A surface made largely of helices and dotted with alanines poses a chemical problem: a binder must fit against small nonpolar groups while accommodating the polar and charged side chains among them. Here that surface belongs to a DfsB family protein from Alphaproteobacteria, and the binder is a nanobody. All structures and binding outcomes below are computed predictions, not measurements.

Target sequence: MAATTRDELPATNLKEYRKLEALIADLSGEQATIKDDDDTSIKDVIGHRAHWIDLFLGRYEDGQAGKEVSFPAPGYKWNQLKAYNAALREAQAGLSWDEAREPLSANHARLVAFVTRHDDADLYGGPMQGASNDWTPGRWAQAAGPSHCRSAAKHIRQILKRRAR

Starting nanobody: QVQLQESGGGLVQAGGSLRLSCAASGRISSILLMGWYRQAPGKERELVATILFDDFELYADSVRGRFTIARDNAKNTVYLQMNSLNPEDTAVYYCNAFMTDSSGDSPRKYWGQGTQVTVSS

A model of the two together, with the target as the first chain:
Amino acid sequence: MAATTRDELPATNLKEYRKLEALIADLSGEQATIKDDDDTSIKDVIGHRAHWIDLFLGRYEDGQAGKEVSFPAPGYKWNQLKAYNAALREAQAGLSWDEAREPLSANHARLVAFVTRHDDADLYGGPMQGASNDWTPGRWAQAAGPSHCRSAAKHIRQILKRRAR
Amino acid sequence: QVQLQESGGGLVQAGGSLRLSCAASGRISSILLMGWYRQAPGKERELVATILFDDFELYADSVRGRFTIARDNAKNTVYLQMNSLNPEDTAVYYCNAFMTDSSGDSPRKYWGQGTQVTVSS
């Protein structure tokens, strides 16, 4: 369930992260790098989510600094999301499982700190500064953290179930 | 139609520095990332560093803190500053890019011919 108040967001963020972490805690590099039918590995899923937390925090910082906020990232436009994600996957392809998973825990900690230090007005009082849509910072944070962790956990459970050992 | 050209390789003593360059030319629509891989004799090609168009940088653990990747978008060029070189860094260094050419919508991987880096003790 998506958080709609400042008080709900920290609990939802921790809950979904811990579910995801539990699924991957004991995976070997071999298990994490096997590609499924969609040419997607558990490593790919995890690297993607870790990076998108960083992208959110960067957009928030750019907006607070008075810069125009770009989505998904500086130099890209909304209709280039697929191209951005393809480039990200290519950039991460050479990382080991340990190298790809470590940023998830680090960026989760950064997101926890972000949510903790901001109040209701900061998170839900209005659209994020500099962004071109009407999403609040809290809504952006929900998407980058809890929602992405939930979808990643669902995807990884499906992968593991199909591998049947 | 698209070409990547490395330069800056050579022979250097341990502890020294080199700066590699790679320029992309031809009918380029957009560059999504550029990076560096290396291959030592008898080994698989391995990641060194990559930089996305938004300047997000990735490094292999073996070079982190010693090598720095940078880009100049006006010149379609990526650089690799290599400091504190040791003999284990000896390899052919390959530039790569993930980019669309003039025809289109699907980006493809492109590789340079490679430049030799040799670090003597």
């Amino acid at each position: 369930m998506a958080a709609t108040t400042r008080d709900e967001l920290p609990a939802t963020n921790l809950k979904e992260y811990r579910k995801l972490e539990a699924l991957i805690a004991d995976l070997s590099g071999e298990q994490a790098t096997i590609k499924d039918d969609d040419d997607t590995s558990i490593k790919d899923v995890i690297g993607h989510r870790a990076h998108w937390i960083d992208l959110f925090l960067g957009r928030y910082e750019d907006g607070q600094a008075g810069k125009e906020v770009s989505f998904p990232a500086p130099g890209y436009k909304w209709n280039q999301l697929k191209a951005y994600n393809a480039a990200l996957r290519e950039a991460q392809a050479g990382l080991s499982w340990d190298e790809a998973r470590e940023p998830l825990s680090a960026n989760h900690a950064r997101l926890v700190a972000f949510v903790t230090r901001h109040d209701d007005a900061d998170l839900y009082g209005g659209p994020m500064q500099g962004a071109s849509n009407d999403w609040t910072p809290g809504r952006w944070a929900q998407a980058a953290g809890p929602s992405h962790c939930r979808s990643a956990a669902k995807h990884i459970r499906q992968i593991l179930k199909r591998r049947a050992r | 139609q698209v070409q990547l050209q490395e330069s800056g390789g050579g022979l250097v003593q341990a502890g020294g520095s080199l700066r590699l360059s790679c320029a992309a030319s031809g009918r380029i629509s957009s560059i999504l990332l550029m990076g560096w891989y290396r291959q030592a004799p008898g080994k698989e090609r391995e990641l060194v560093a990559t930089i996305l168009f938004d300047d997000f940088e990735l490094y292999a653990d073996s070079v982190r803190g010693r090598f720095t990747i940078a880009r100049d978008n006006a010149k379609n060029t990526v650089y690799l500053q290599m400091n504190s070189l040791n003999p284990e860094d000896t390899a052919v260094y390959y530039c790569n890019a993930f980019m669309t050419d003039s025809s289109g919508d699907s980006p493809r991987k492109y590789w340079g011919q490679g430049t030799q880096v040799t670090v003597s003790s």

Residues are numbered sequentially along each chain, not by an antibody scheme. Mutations are always in the nanobody, in its framework or its binding loops, CDR1 to CDR3. Each variant is made from and compared with the current lead, initially the starting nanobody.

## Variant 1

What does Leu58Gln, in CDR2, do to predicted affinity?

Result: Predicted affinity is much lower. Leu58 rests against target Ala91 and Gln92, whereas the variant has no reliably modelled binding position. A polar amide may be a poor substitute for leucine's nonpolar packing.

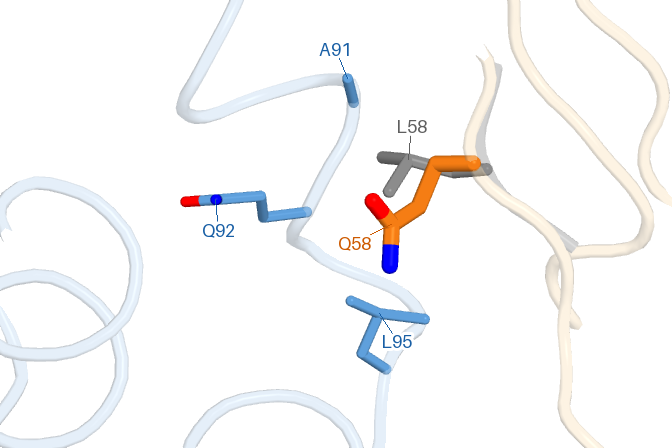
Leu58Gln near target Ala91, Gln92 and Leu95, with the old side chain gray, the new one orange and target residues blue. Here and below, any dashes link polar atoms that lie close in one sampled model; the text counts only contacts that most of the models share.

## Variant 2

How does the interface respond to Leu52Met in CDR2?

Result: The modelled interface improves greatly, and this variant becomes the current lead. Leucine touches target Tyr84 and Leu88; methionine keeps both and adds Ala87 and Ala91. Its longer, unbranched chain probably follows the helix more closely, covering alanines that leucine misses.

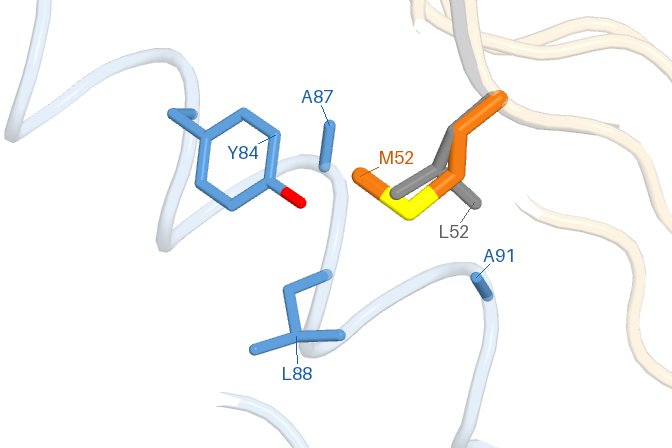
Leu52Met with target Tyr84, Ala87, Leu88 and Ala91.

## Variant 3

Phe98Lys puts a positive charge in CDR3, near target Glu90. What follows?

Result: A large predicted loss. Phenylalanine covers target Ala86, Ala87 and Glu90, but lysine meets only Glu90, and binder Leu58 loses target Leu95. The opposite charge apparently cannot make up for uncovering the alanines.

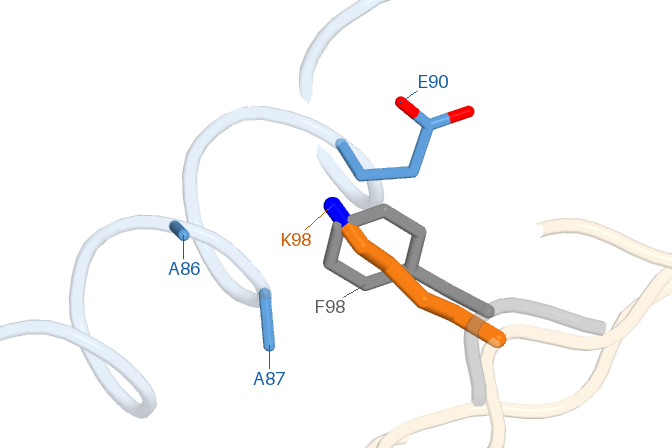
Phe98Lys with target Ala86, Ala87 and Glu90.

## Variant 4

What happens when Asp54Tyr replaces a CDR2 acid with an aromatic ring?

Result: Predicted affinity is lower. Binder Asp54 contacts target Ala73, Pro74 and Tyr84, hydrogen bonding to the last. Tyrosine keeps Pro74, reaches target Leu55 and Gly58, and hydrogen bonds to target Asp62. The nanobody shifts, and its Leu32 and Leu33 both leave target Ala87, which may outweigh the new contacts.

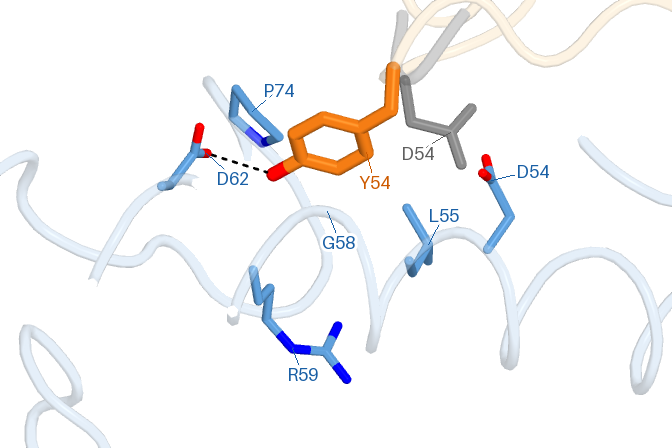
Asp54Tyr near target Leu55, Gly58, Asp62 and Pro74, with the old binder overlaid on the new pose.

## Variant 5

How do the CDR2 mutations Asp54Leu and Leu58Ile fare together?

Result: The modelled interface deteriorates sharply. Leu54 makes no lasting contact, giving up aspartate's packing and hydrogen bond. Ile58 retains target Gln92 and Leu95 and adds Ala91. The contacts point toward position 54, though this pair cannot separate the two effects.

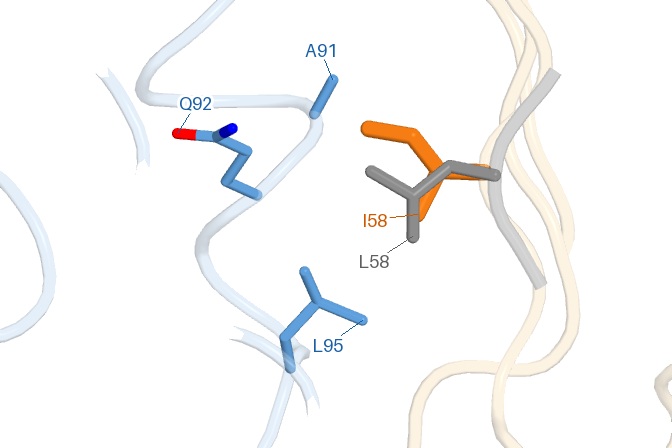
Leu58Ile with target Ala91, Gln92 and Leu95.

## Variant 6

What comes of combining Leu33Met in CDR1 with Asp54Gly?

Result: Predicted affinity is far lower. The nanobody sits differently, and Met33 only grazes the target where leucine lay against target Ala87, Glu90 and Ala91. Gly54 trades aspartate's contacts for backbone hydrogen bonds to the target's own Asp54 and Arg110. Either mutation could be behind the rearrangement.

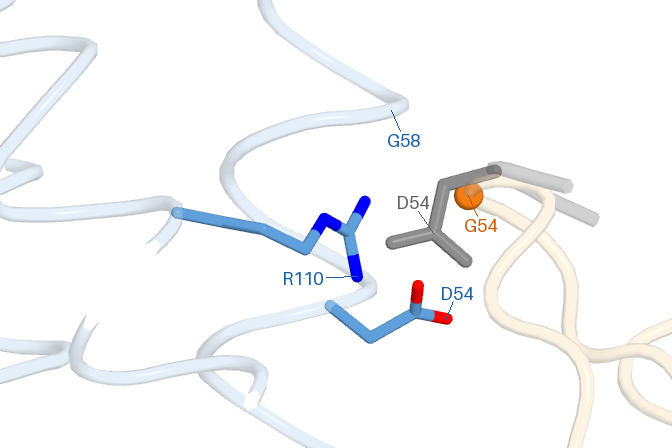
Binder Asp54Gly near target Asp54, Gly58 and Arg110, with the old binder overlaid on the new pose.

## Variant 7

How does Leu33Tyr affect the fit of CDR1?

Result: The modelled interface deteriorates. Tyrosine touches target Ala87, Glu90 and Ala91 just as leucine does, but binder Leu58 loses target Leu95 and binder Phe98 loses target Ala86. The bulkier ring may keep other side chains from settling against the target.

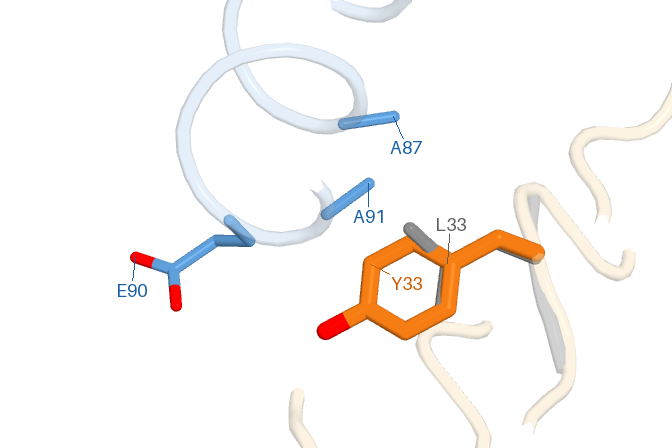
Leu33Tyr with target Ala87, Glu90 and Ala91.

## Variant 8

What is the effect of Phe56Tyr in CDR2 together with Phe98Leu?

Result: The pair brings a predicted loss. Tyr56 preserves phenylalanine's contact with target His51, while Leu98 holds target Ala87 and Glu90 but misses Ala86. Reduced helix coverage is a plausible cause, although the added hydroxyl at 56 may also matter.

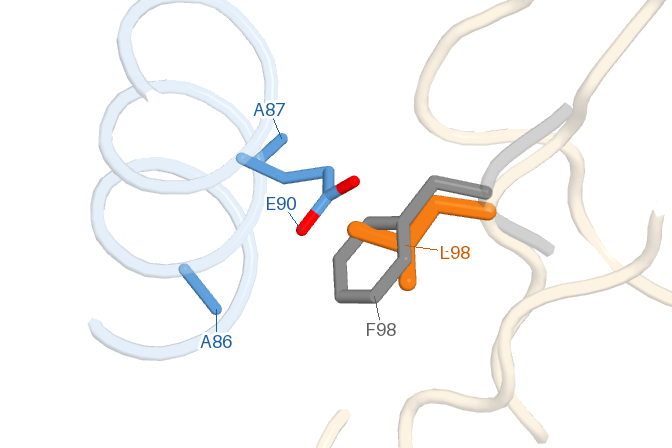
Phe98Leu with target Ala86, Ala87 and Glu90.

## Variant 9

Leu32Val shrinks a CDR1 side chain while Leu58Trp enlarges one in CDR2. What is the balance?

Result: Predicted affinity is much lower. Val32 keeps target Ala87 and gains a backbone hydrogen bond to target Tyr76. Trp58 keeps target Leu95 but exchanges Gln92 for Gly94, while the binder's framework Leu47 loses both Gly94 and Leu95. Tryptophan may displace its neighbour, though neither mutation is tested alone.

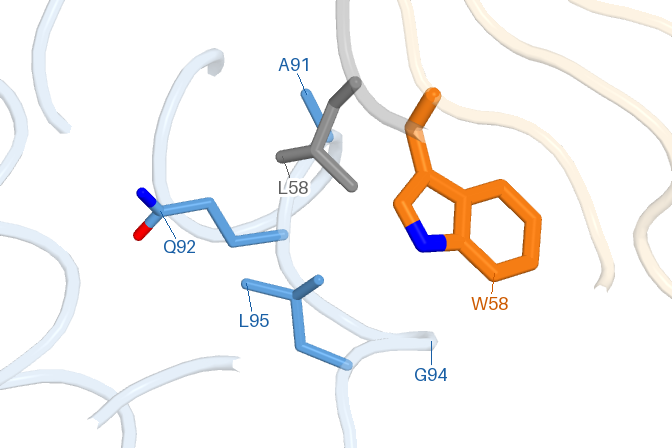
Leu58Trp with target Ala91, Gln92, Gly94 and Leu95.

## Variant 10

What happens when Thr50Leu and Asp54Met make CDR2 more hydrophobic?

Result: There is a large predicted loss. In the current lead, Thr50 touches target Ala91 and binder Asp54 sits by target Ala73, Pro74 and Tyr84. The variant cannot be placed with confidence, so its contacts offer no explanation.

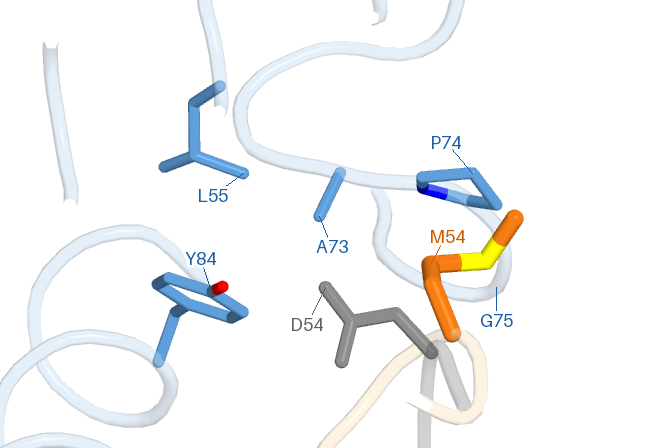
Asp54Met near target Ala73, Pro74 and Tyr84, with the variant overlaid on the earlier design's pose.

## Variant 11

How does Leu58His, which introduces a polar ring, compare with the current lead?

Result: The modelled interface deteriorates markedly. Histidine keeps target Leu95 but loses Gln92. Binder Leu47 also parts from Leu95, and binder Asp61 loses its backbone hydrogen bond to target Glu99. Binder Leu32 gains contacts, apparently too little to offset a poorer fit around position 58.

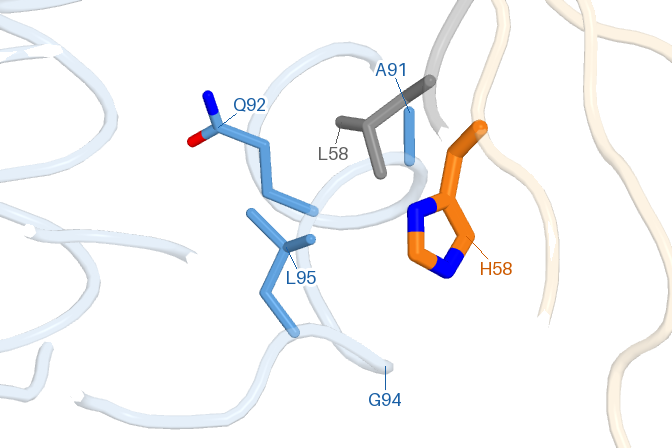
Leu58His with target Ala91, Gln92, Gly94 and Leu95.

## Variant 12

What does the CDR3 charge reversal Lys109Glu do?

Result: Predicted affinity is far lower. Lys109 forms a salt bridge with target Glu90, and the variant has no dependable binding position. Glutamate presumably turns that attraction into repulsion between two acids.

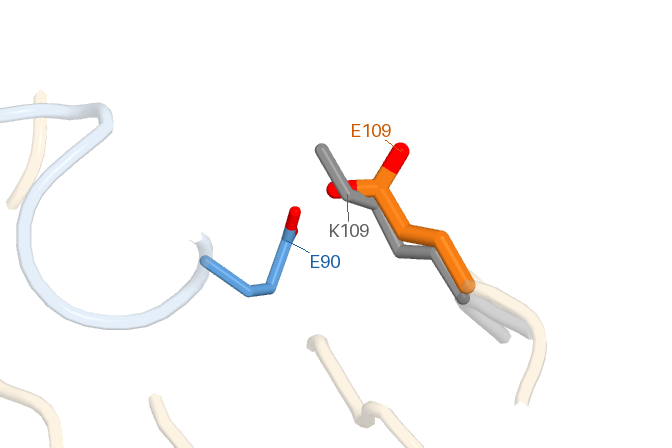
Lys109Glu with target Glu90.

## Variant 13

Asp54Gln swaps an acid for a longer, neutral amide. How does it fare?

Result: It gives a predicted loss. Glutamine holds none of aspartate's contacts with target Ala73, Pro74 and Tyr84. Elsewhere binder Leu32 gains contacts while Leu33 and Leu58 lose some. Polarity alone seems insufficient at 54; length or charge may matter.

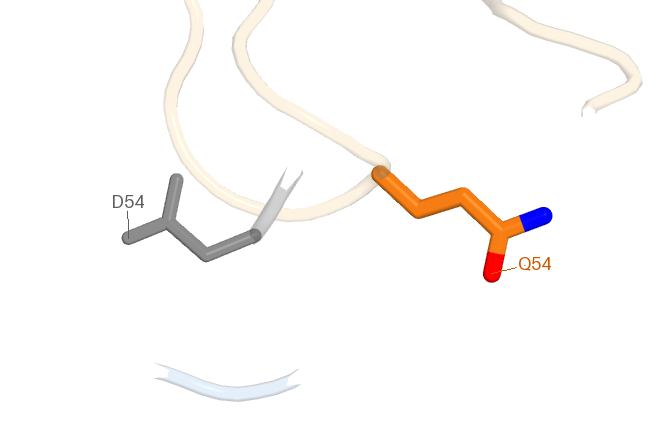
Asp54Gln, with the old binder overlaid on the new pose and no target residue close enough to draw.

## Variant 14

What does Asp54Leu do on its own?

Result: The modelled interface deteriorates greatly. Leucine resembles aspartate in shape but finds no stable contact, suggesting that this spot favors the carboxylate's chemistry. This mutation alone could account for the predicted loss in variant 5, leaving the effect of Leu58Ile unresolved.

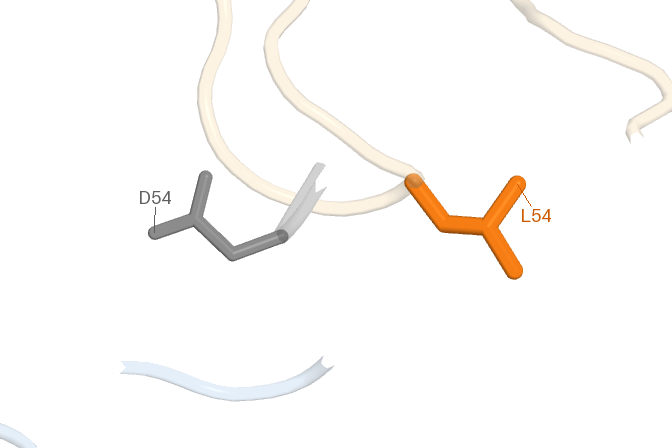
Asp54Leu, with the old binder overlaid on the new pose and no target residue near enough to show.

## Variant 15

How does CDR2 respond to Phe56His plus Leu58Pro?

Result: A large predicted loss follows. His56 still meets target His51, and Pro58 keeps target Leu95 while trading Gln92 for Ala91. These modest changes do not explain the outcome. Proline may strain the backbone, or histidine may pack less well than phenylalanine.

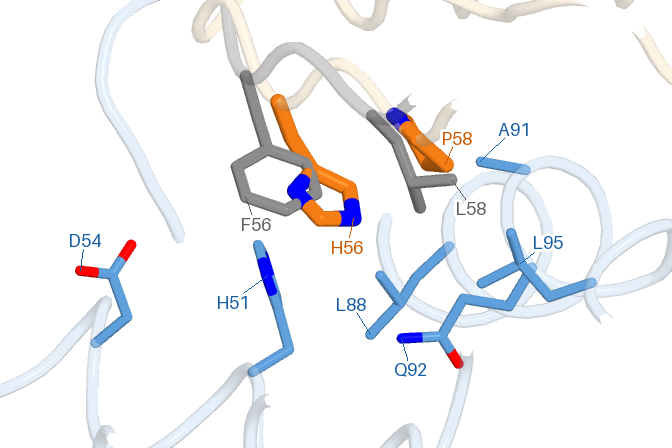
Leu58Pro and Phe56His with target residues including His51, Ala91, Gln92 and Leu95.

## Variant 16

What follows when Phe98Trp enlarges this CDR3 ring?

Result: Predicted affinity is much lower. Both rings touch target Ala86, Ala87 and Glu90, so the contacts reveal no cause. Together with the lysine and leucine variants, this suggests that phenylalanine's particular size and shape suit the patch.

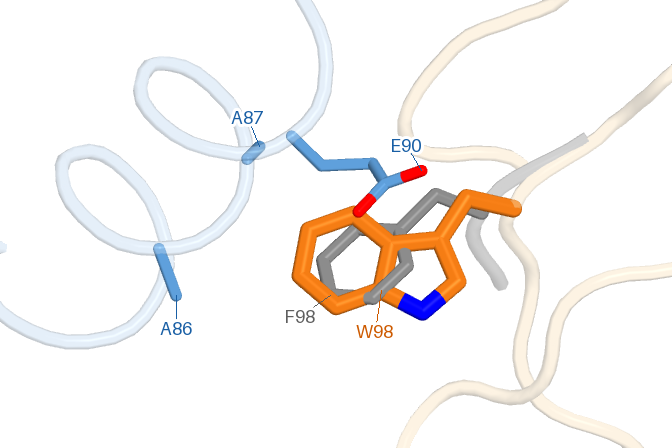
Phe98Trp with target Ala86, Ala87 and Glu90.

## Variant 17

What is the effect of shortening a CDR1 side chain with Leu33Val?

Result: Predicted affinity is higher, and this variant becomes the current lead. Valine keeps target Ala87 and Ala91, though not Glu90 in this model. Binder Thr50 gains a hydrogen bond to the backbone of Ala91, while binder Asp54 loses its packing against target Tyr84. A compact side chain may let the helix sit closer, consistent with the predicted losses in the tyrosine and methionine variants at 33.

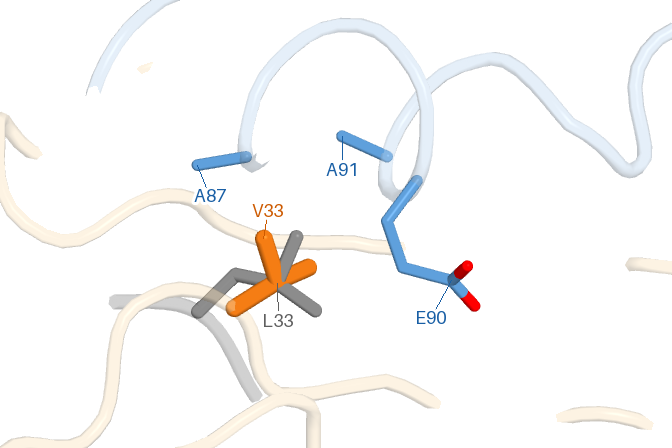
Leu33Val with target Ala87, Glu90 and Ala91.

## Variant 18

What do Thr100Gln and Pro107Tyr do together in CDR3?

Result: The modelled interface improves, and both mutations are kept. Neither original residue engages the target steadily. Tyr107 now lies against target Ala86 and Gln100 brushes target Ala83, although binder Asp54 loses its hydrogen bond to target Tyr84. Wider helix coverage may explain the predicted gain, but neither mutation can be credited alone.

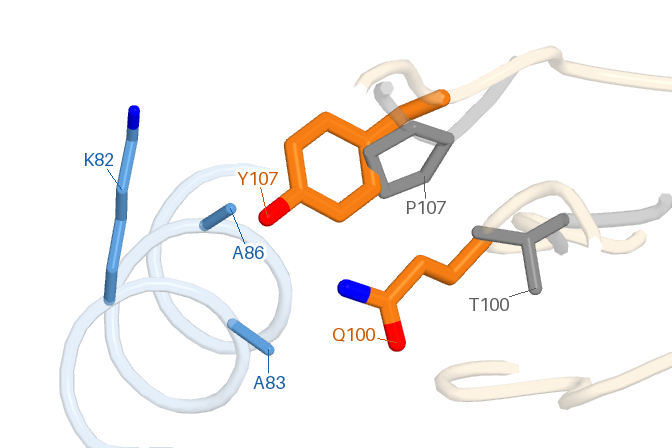
Pro107Tyr and Thr100Gln with target Lys82, Ala83 and Ala86.

## What the target wants

The best design is variant 18, carrying Leu33Val, Leu52Met, Thr100Gln and Pro107Tyr. Its predicted affinity is far higher than the starting nanobody's, and its interface is modelled with confidence.

Final nanobody: QVQLQESGGGLVQAGGSLRLSCAASGRISSILVMGWYRQAPGKERELVATIMFDDFELYADSVRGRFTIARDNAKNTVYLQMNSLNPEDTAVYYCNAFMQDSSGDSYRKYWGQGTQVTVSS

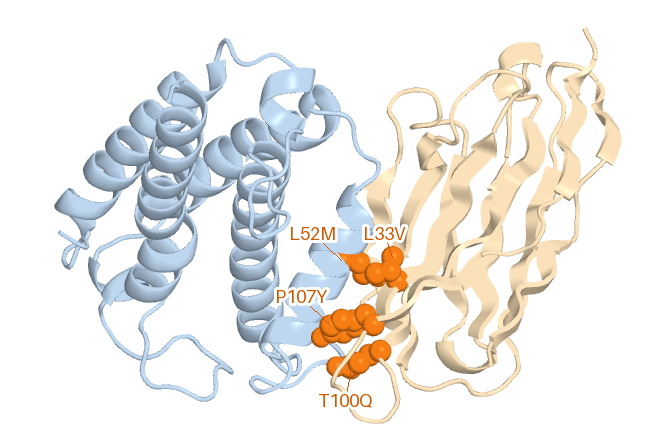
The final complex, with the target pale blue, the binder pale orange and side chains that differ from the start as orange spheres.

The predictions favor close nonpolar coverage of target Ala86, Ala87 and Ala91. In the binder, that means flexible methionine at 52, compact valine at 33 and phenylalanine at 98, with Gln100 and Tyr107 jointly extending the contact. Around this core, they favor keeping Leu58 and Leu47 against target Leu95, and positive Lys109 opposite target Glu90. Aspartate is preferred at binder position 54 over every replacement tried, although its hydrogen bond to target Tyr84 appears dispensable. Binder Thr50 and Phe56 also stay, but are varied only alongside other mutations.

The models disfavor larger rings at 33 and 98, lysine at 98, polar or bulky replacements at 58, a negative charge at 109 and hydrophobic substitutes at 54. Across this surface, predicted affinity seems to depend more on matching shape than on adding bulk or hydrophobicity.